# Changing a minibinder against an ArsR family regulator

The target is an ArsR family transcriptional regulator from Betaproteobacteria.

Target sequence: MSELFEEVANYFSLLCEPTRLKILYAVCNGERSVGDIVNEVESTQANVSRQINMLYRAKILARRKEGTQVYYRVDDEKTVDLCKAVCGRVAAQIGMPSPVVQLPVVAPKRRVAAR

Starting binder sequence: GNPEVEKAAKILIPMFKTTAKTLGLEVAIHLVEAIVDRIEKVFNSEKAKELIAILEGYADELKEELKNN

Modelled complex:
Amino acid sequence: MSELFEEVANYFSLLCEPTRLKILYAVCNGERSVGDIVNEVESTQANVSRQINMLYRAKILARRKEGTQVYYRVDDEKTVDLCKAVCGRVAAQIGMPSPVVQLPVVAPKRRVAAR
Amino acid sequence: GNPEVEKAAKILIPMFKTTAKTLGLEVAIHLVEAIVDRIEKVFNSEKAKELIAILEGYADELKEELKNN
Repeated sequence: MSELFEEVANYFSLLCEPTRLKILYAVCNGERSVGDIVNEVESTQANVSRQINMLYRAKILARRKEGTQVYYRVDDEKTVDLCKAVCGRVAAQIGMPSPVVQLPVVAPKRRVAAR
Repeated sequence: GNPEVEKAAKILIPMFKTTAKTLGLEVAIHLVEAIVDRIEKVFNSEKAKELIAILEGYADELKEELKNN
């Protein structure tokens, strides 16, 4: 069971970084290229690429290549749902508009109706 | 049941209860579900399956509490 708590702690550490949270919000409405993510989260390309790679290796994001472009999308829907719920609650507590209001571009689910 | 599984639940459930008090039932439900999903993806043991069952039962209790509020 110590391995369990190490994994849970590692999971929380993936979410405890503001740039990574901004990246999740950037891709929650559909696939985005690295360049589009960099522009939206207003950070350096080197930092954004590093943070994206951490999320990809943890299987929170998935990617595909199209020519010379790499696109990222949500793979772990439960994690993104948690982040949206937390940010929405915190926004309400401090009197700010909820960031989760921007969900109109969610594409239909991928073909995977996997078990 | 398994004493190791019961010990893990005794640590995790108070964390979820604290989350419910500080951030609300909806956030706590999402937290339980995200952790269950992560455990299920990383571990494939009978202990993990027993723990998941306990945590899913707890999530159901939270959902009932949310419905009644």

Every structure and outcome here comes from computer prediction, not from an assay.

## R38D

R38, in the binder's second helix, forms a salt bridge with the target's D76, hydrogen-bonds to the backbone of A58 and rests against Y11. Does R38D favour or disfavour binding?

Result: It strongly disfavours predicted binding.

The mutant has no reliable modelled position on the target. Aspartate is much shorter than arginine and brings a negative charge toward D76, so it probably forfeits the old interactions and adds repulsion. The starting binder remains the working design.

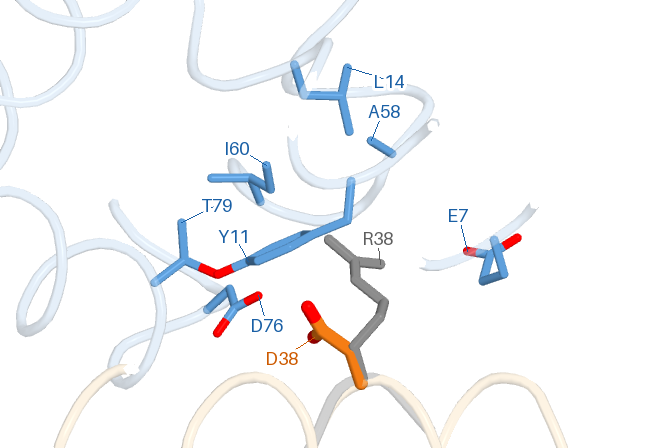
R38D laid onto the earlier design's pose near target Y11, A58 and D76, with the old side chain gray, the new one orange and target residues blue. Throughout, dashed lines are the polar contacts of just the one model drawn; only those that persist from model to model count as bonds in the text.

## D37N

Next door, the binder's D37 lies against the target's K78, close to the like charge of D76. Would D37N disrupt binding?

Result: No, it is predicted to enhance binding.

N37 keeps the K78 contact and hydrogen-bonds to D76. Asparagine is about the size of aspartate, but is neutral and can donate a hydrogen bond, so it likely turns a repulsion into an attraction. D37N joins the working design.

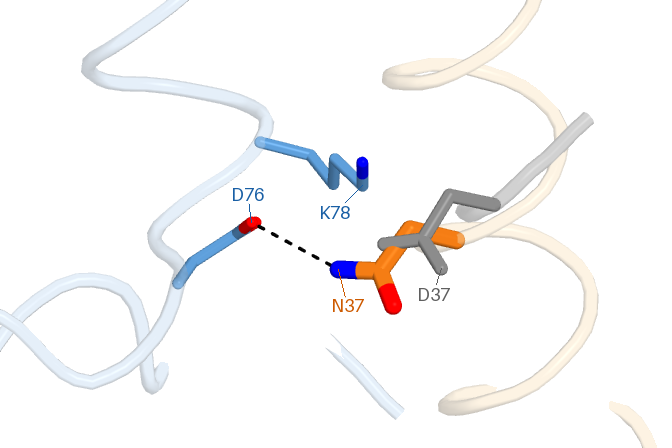
D37N beside target D76 and K78.

## V42F and K67R

V42, at the end of the binder's second helix, touches the target's E7. K67, in the third helix, has no lasting contact with the target. Do V42F and K67R together do anything to binding?

Result: Yes, they strengthen it in the prediction.

F42 reaches the target's K59 as well as E7, while R67 still makes no stable contact. The binder's K41 also gains a contact with K59 and a salt bridge with the target's D75. The larger ring covering more surface is a plausible explanation, but neither change is tested alone, so the credit belongs to the pair. Both are carried forward.

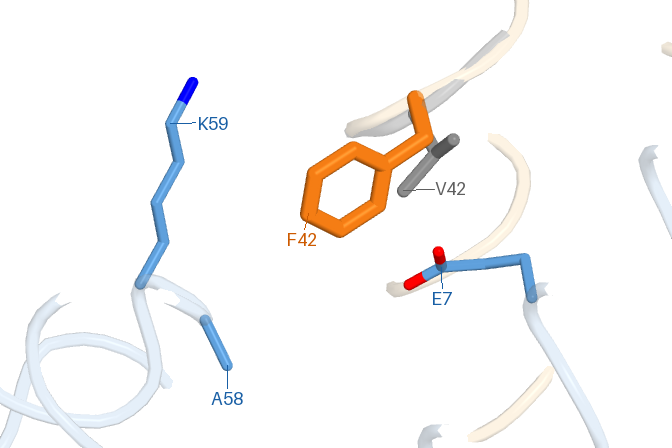
V42F with target E7, A58 and K59.

## T18K

T18 sits in the binder's first helix and does not consistently touch the target. Does the T18K mutant bind more tightly or more loosely than the working design?

Result: Neither; it is expected to bind about as well.

K18 finds no partner on the target either, which probably explains why the extra length and charge matter so little. The working design keeps T18.

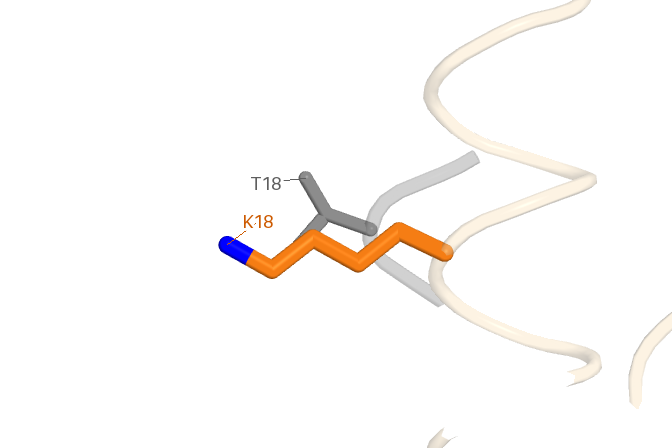
T18K, with no target residue close enough to draw.

## K7R

K7, earlier in the same helix, also has no regular partner on the target. Is K7R favourable or unfavourable for binding?

Result: Neither, according to the prediction.

R7 preserves the positive charge and likewise stays out of contact, so the target presumably sees little difference. The change is not kept.

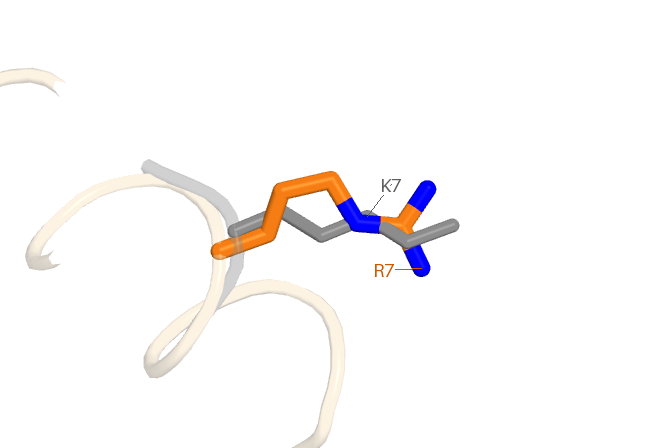
K7R, with no target residue in drawing range.

## G1S

G1 is the binder's first residue, in a loop that makes no lasting target contact at this position. Would G1S disrupt binding?

Result: No, predicted binding looks undisturbed.

Serine adds a small polar side chain but picks up no interaction with the target. G1 stays.

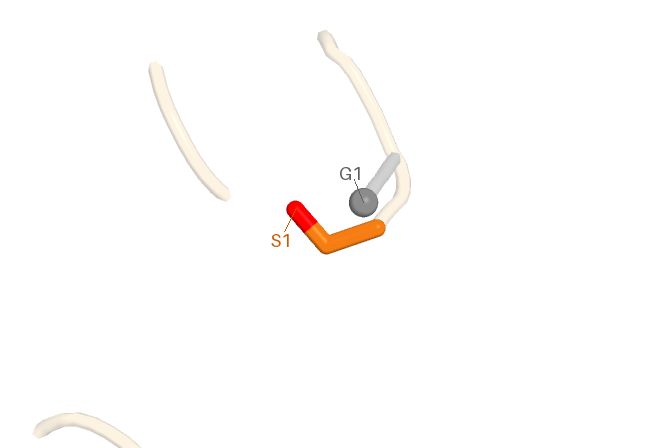
G1S, with the old binder laid onto the new pose and no target residue near enough to show.

## L31W

L31, in the middle of the binder's second helix, nestles against the target's hydrophobic F12 and L82. Does L31W affect binding at all?

Result: Yes, it greatly weakens predicted binding.

W31 touches the same two residues, and the binder even gains contacts, from its E4 to the target's M1 and from its I35 to Y11. The contacts alone therefore do not explain the drop. The rigid double ring may be too bulky for a space that suits leucine. L31 is retained.

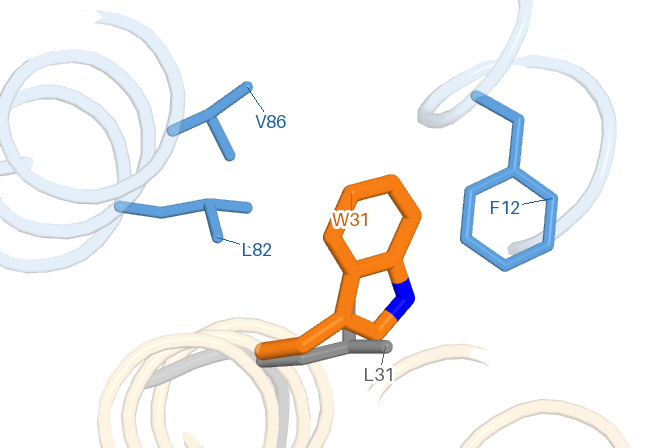
L31W among target F12, L82 and V86.

## V27I

One helical turn earlier, the binder's V27 sits against the target's A85, V86 and R89. Does V27I make binding tighter or looser?

Result: Looser than the working design, in the prediction.

I27 keeps all three partners, but the binder's T22 loses its backbone hydrogen bond to the target's Q93, and L23 no longer rests on R89. Isoleucine is only one carbon larger than valine, yet that may be enough to ease the end of the first helix away from the target. V27 stays.

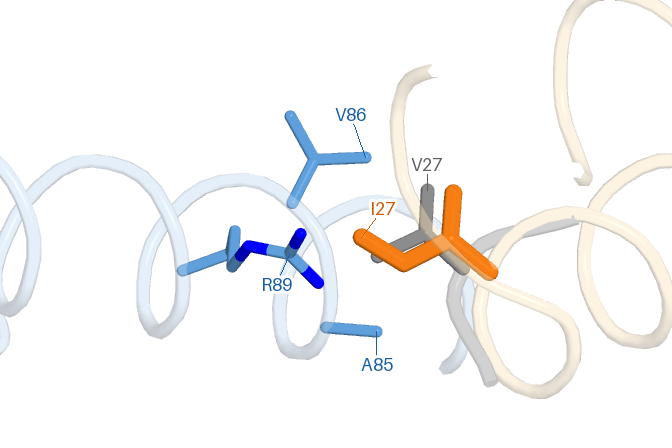
V27I facing target A85, V86 and R89.

## L23K and F42H

L23, at the end of the binder's first helix, lies against the target's R89 and hydrogen-bonds to it through the backbone. F42 touches the target's E7 and K59. Does combining L23K with F42H favour or disfavour binding?

Result: The pair disfavours predicted binding.

K23 keeps both interactions with R89 and adds a hydrogen bond to the target's Q93. H42 touches and hydrogen-bonds to E7 but loses K59, as does the binder's K41. New hydrogen bonds, then, do not guarantee an improvement. The cost could come from placing a positive charge beside R89, from losing the K59 contacts, or from both; this mutant cannot separate them. Neither change is kept.

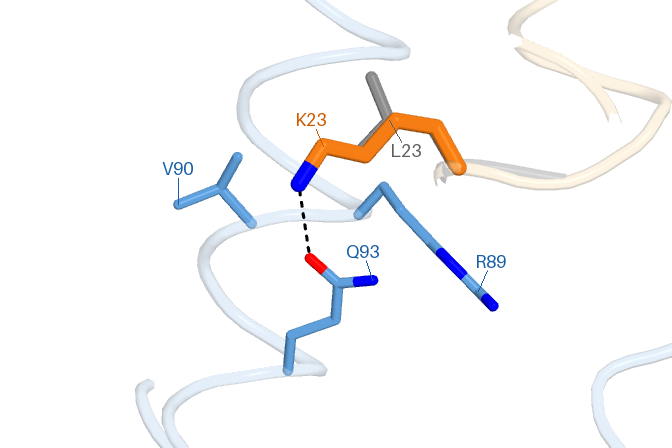
L23K near target R89, V90 and Q93, with the old binder laid onto the new pose.

## A34I

In the working design, the small A34 of the second helix meets the target's Y11, K78 and L82. Would A34I disrupt binding?

Result: Yes, predicted binding is severely disrupted.

The mutant cannot be placed on the target with confidence. Alanine has only a methyl group, so its reaching these residues suggests that the two proteins come very close here. A branched isoleucine probably has no room. A34 remains.

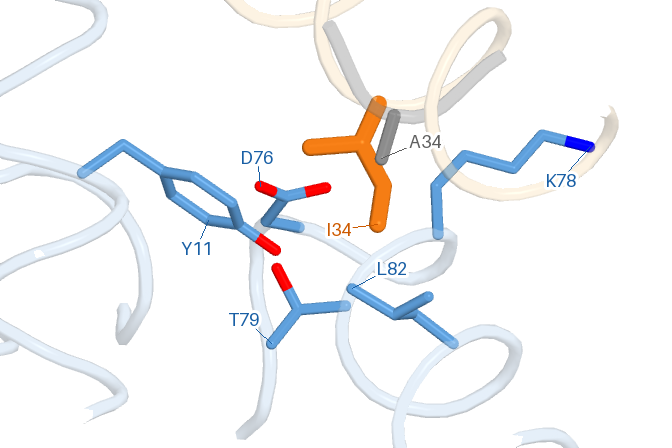
A34I with target Y11, D76, K78, T79 and L82.

## N2S and A48S

N2 lies in the binder's opening loop and A48 in its third helix, and neither holds a contact with the target. Do N2S and A48S do anything to binding?

Result: Not really; the pair is predicted to be neutral.

Neither serine engages the target, consistent with both positions lying outside the interface. The working design is unchanged.

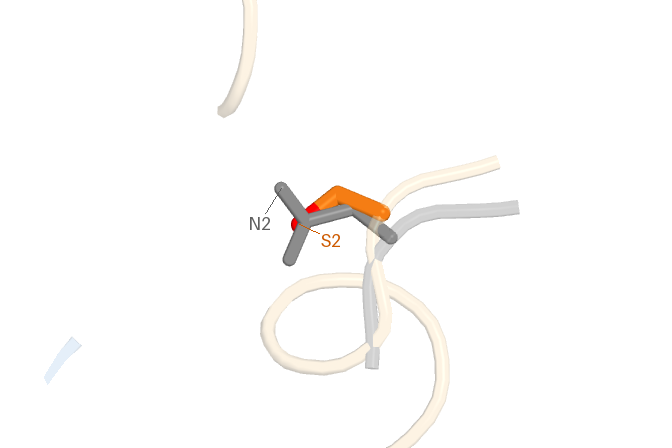
N2S, with no target residue close enough to appear.

## L12H

L12, in the binder's first helix, presses against the aromatic ring of the target's F5. Does the L12H mutant bind more tightly or more loosely?

Result: Much more loosely, the prediction says.

H12 still touches F5, so no lost partner accounts for the result. The likelier cause is chemistry: histidine has polar nitrogens that need hydrogen-bond partners, which a hydrophobic patch supplies poorly. L12 is kept.

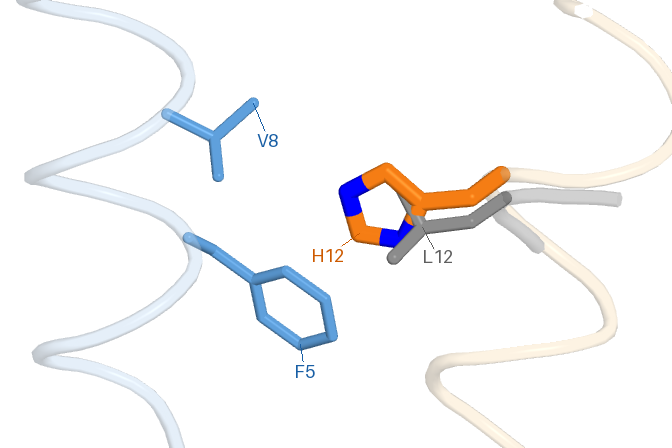
L12H next to target F5 and V8.

## M15I

A turn further along, the binder's M15 reaches the target's F12. Does M15I help or hinder binding?

Result: It is predicted to hinder binding.

I15 no longer holds a contact with the target. Both side chains are hydrophobic, but methionine is long and flexible, while isoleucine is shorter and branches near the backbone. It probably falls short of F12. M15 stays.

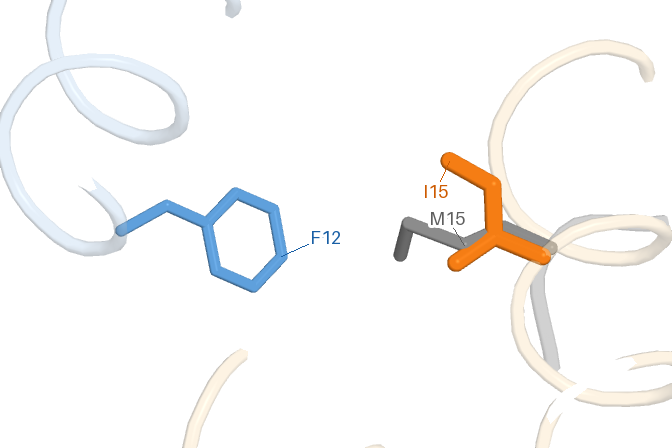
M15I and target F12.

## A34Y

Back in the second helix, the binder's A34 contacts the target's Y11, K78 and L82. Would A34Y disrupt binding?

Result: Yes, the predicted disruption is large.

As with isoleucine, no dependable bound arrangement emerges. A branched aliphatic side chain and a flat aromatic one fare similarly, which points to size as the shared problem. The working design keeps alanine.

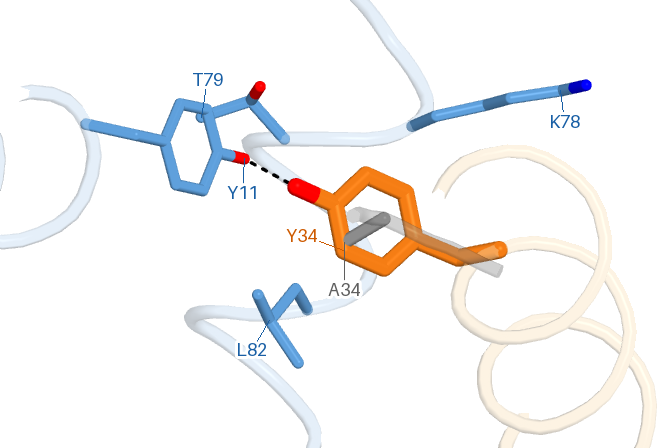
A34Y with target Y11, K78, T79 and L82.

## P14S

P14 lies within the binder's first helix and has no persistent contact with the target. Does P14S make any difference to binding?

Result: Yes, it strengthens predicted binding.

S14 does not engage the target either, but the binder's E4 now touches the target's M1, and its I35 touches Y11. Those contacts also appeared with L31W, so they are unlikely to be the whole explanation. Proline lacks the backbone NH that a helix uses for hydrogen bonding, and replacing it may let this helix settle into a better shape. P14S enters the working design.

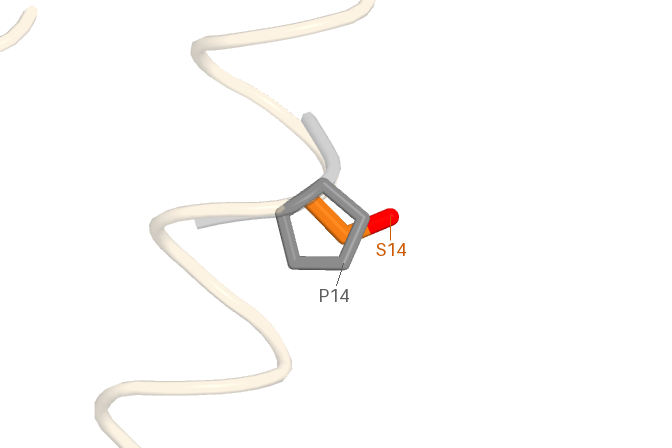
P14S, with no target residue near enough to draw.

## L23D

The binder's L23 meets the target's R89 through both packing and a backbone hydrogen bond. With L23D, is binding tighter or looser?

Result: It is expected to be looser.

D23 keeps the backbone bond but loses the packing, and forms no salt bridge with R89 despite the opposite charge. The binder's T22 also loses its hydrogen bond to the target's Q93, and V27 loses touch with V86. Leucine's nonpolar bulk probably helps seat this corner against the arginine side chain. That would fit the earlier mutant containing L23K, although F42H complicates that comparison. L23 remains.

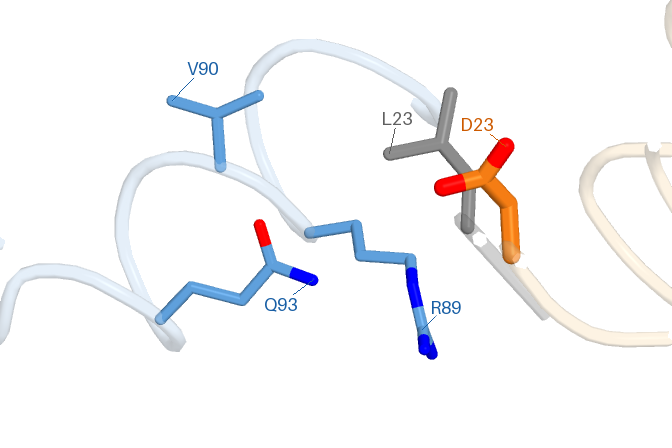
L23D beside target R89, V90 and Q93.

## I11V

I11, in the binder's first helix, shares the target's F5 with L12. Does I11V favour or disfavour binding?

Result: It does neither in the prediction.

V11 is one carbon smaller but still hydrophobic and still touches F5, so that carbon seems dispensable. With no gain, I11 stays.

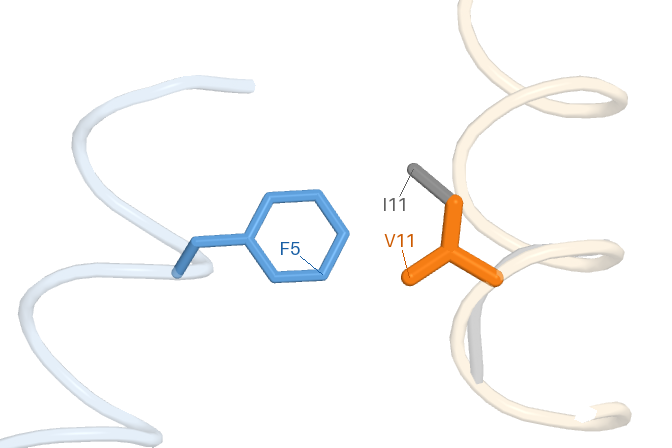
I11V against target F5, with the old binder laid onto the new pose.

## E4D

In the working design, E4 near the start of the first helix touches the target's M1 and hydrogen-bonds to its backbone. Would E4D disrupt binding?

Result: No, predicted binding is about the same.

The shorter D4 only grazes M1, and the binder's A34 loses its contact with the target's Y11. This suggests that neither interaction contributes much. The working design keeps E4.

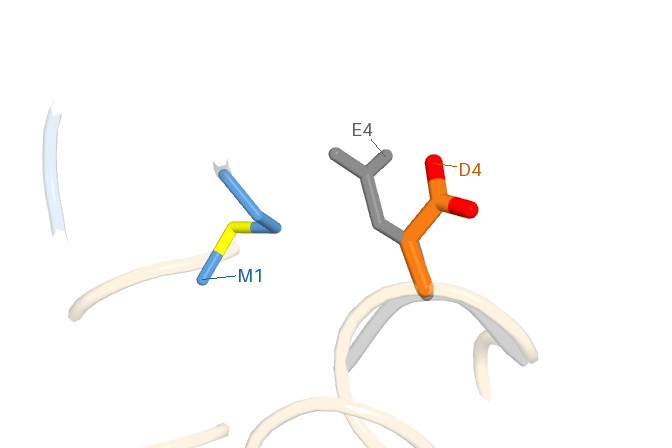
E4D near target M1.

## The final design

The best design carries P14S, D37N, V42F and K67R. It is predicted to bind far better than the starting binder, and its interface is modelled with confidence.

Final sequence: GNPEVEKAAKILISMFKTTAKTLGLEVAIHLVEAIVNRIEKFFNSEKAKELIAILEGYADELKEELRNN

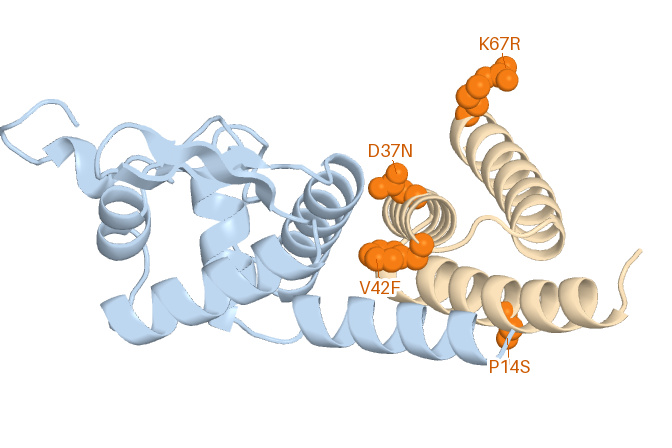
The whole final complex, with the target pale blue, the binder pale orange and side chains that differ from the start shown as orange spheres.

## What this target wants from a binder

The predictions favour closely fitted hydrophobic side chains along the binder's first two helices. In the first, L12 covers the target's F5, with isoleucine or valine at position 11, while the long M15 reaches F12 and L23 rests on R89. In the second, V27 fits against the target's A85, V86 and R89, L31 against F12 and L82, and the small A34 against K78 and L82. The binder's A8, T22, H30, E33, I35, I39, F43 and L51 also make modelled contacts, but their preferences are untested.

Near the target's acidic D76, the predictions favour a neutral hydrogen-bond donor at binder position 37 and arginine at 38, which in the final model forms salt bridges with both D76 and E7. Phenylalanine at 42 appears suitable, though its support comes only from paired changes. Away from direct contact, serine is preferred to proline at 14, while the changes tried at 1, 2, 7, 18 and 48 make little difference.

The predictions argue against negative charge at binder positions 23, 37 and 38, extra bulk at 27, 31 and 34, a polar ring at 12 and a shorter, branched side chain at 15.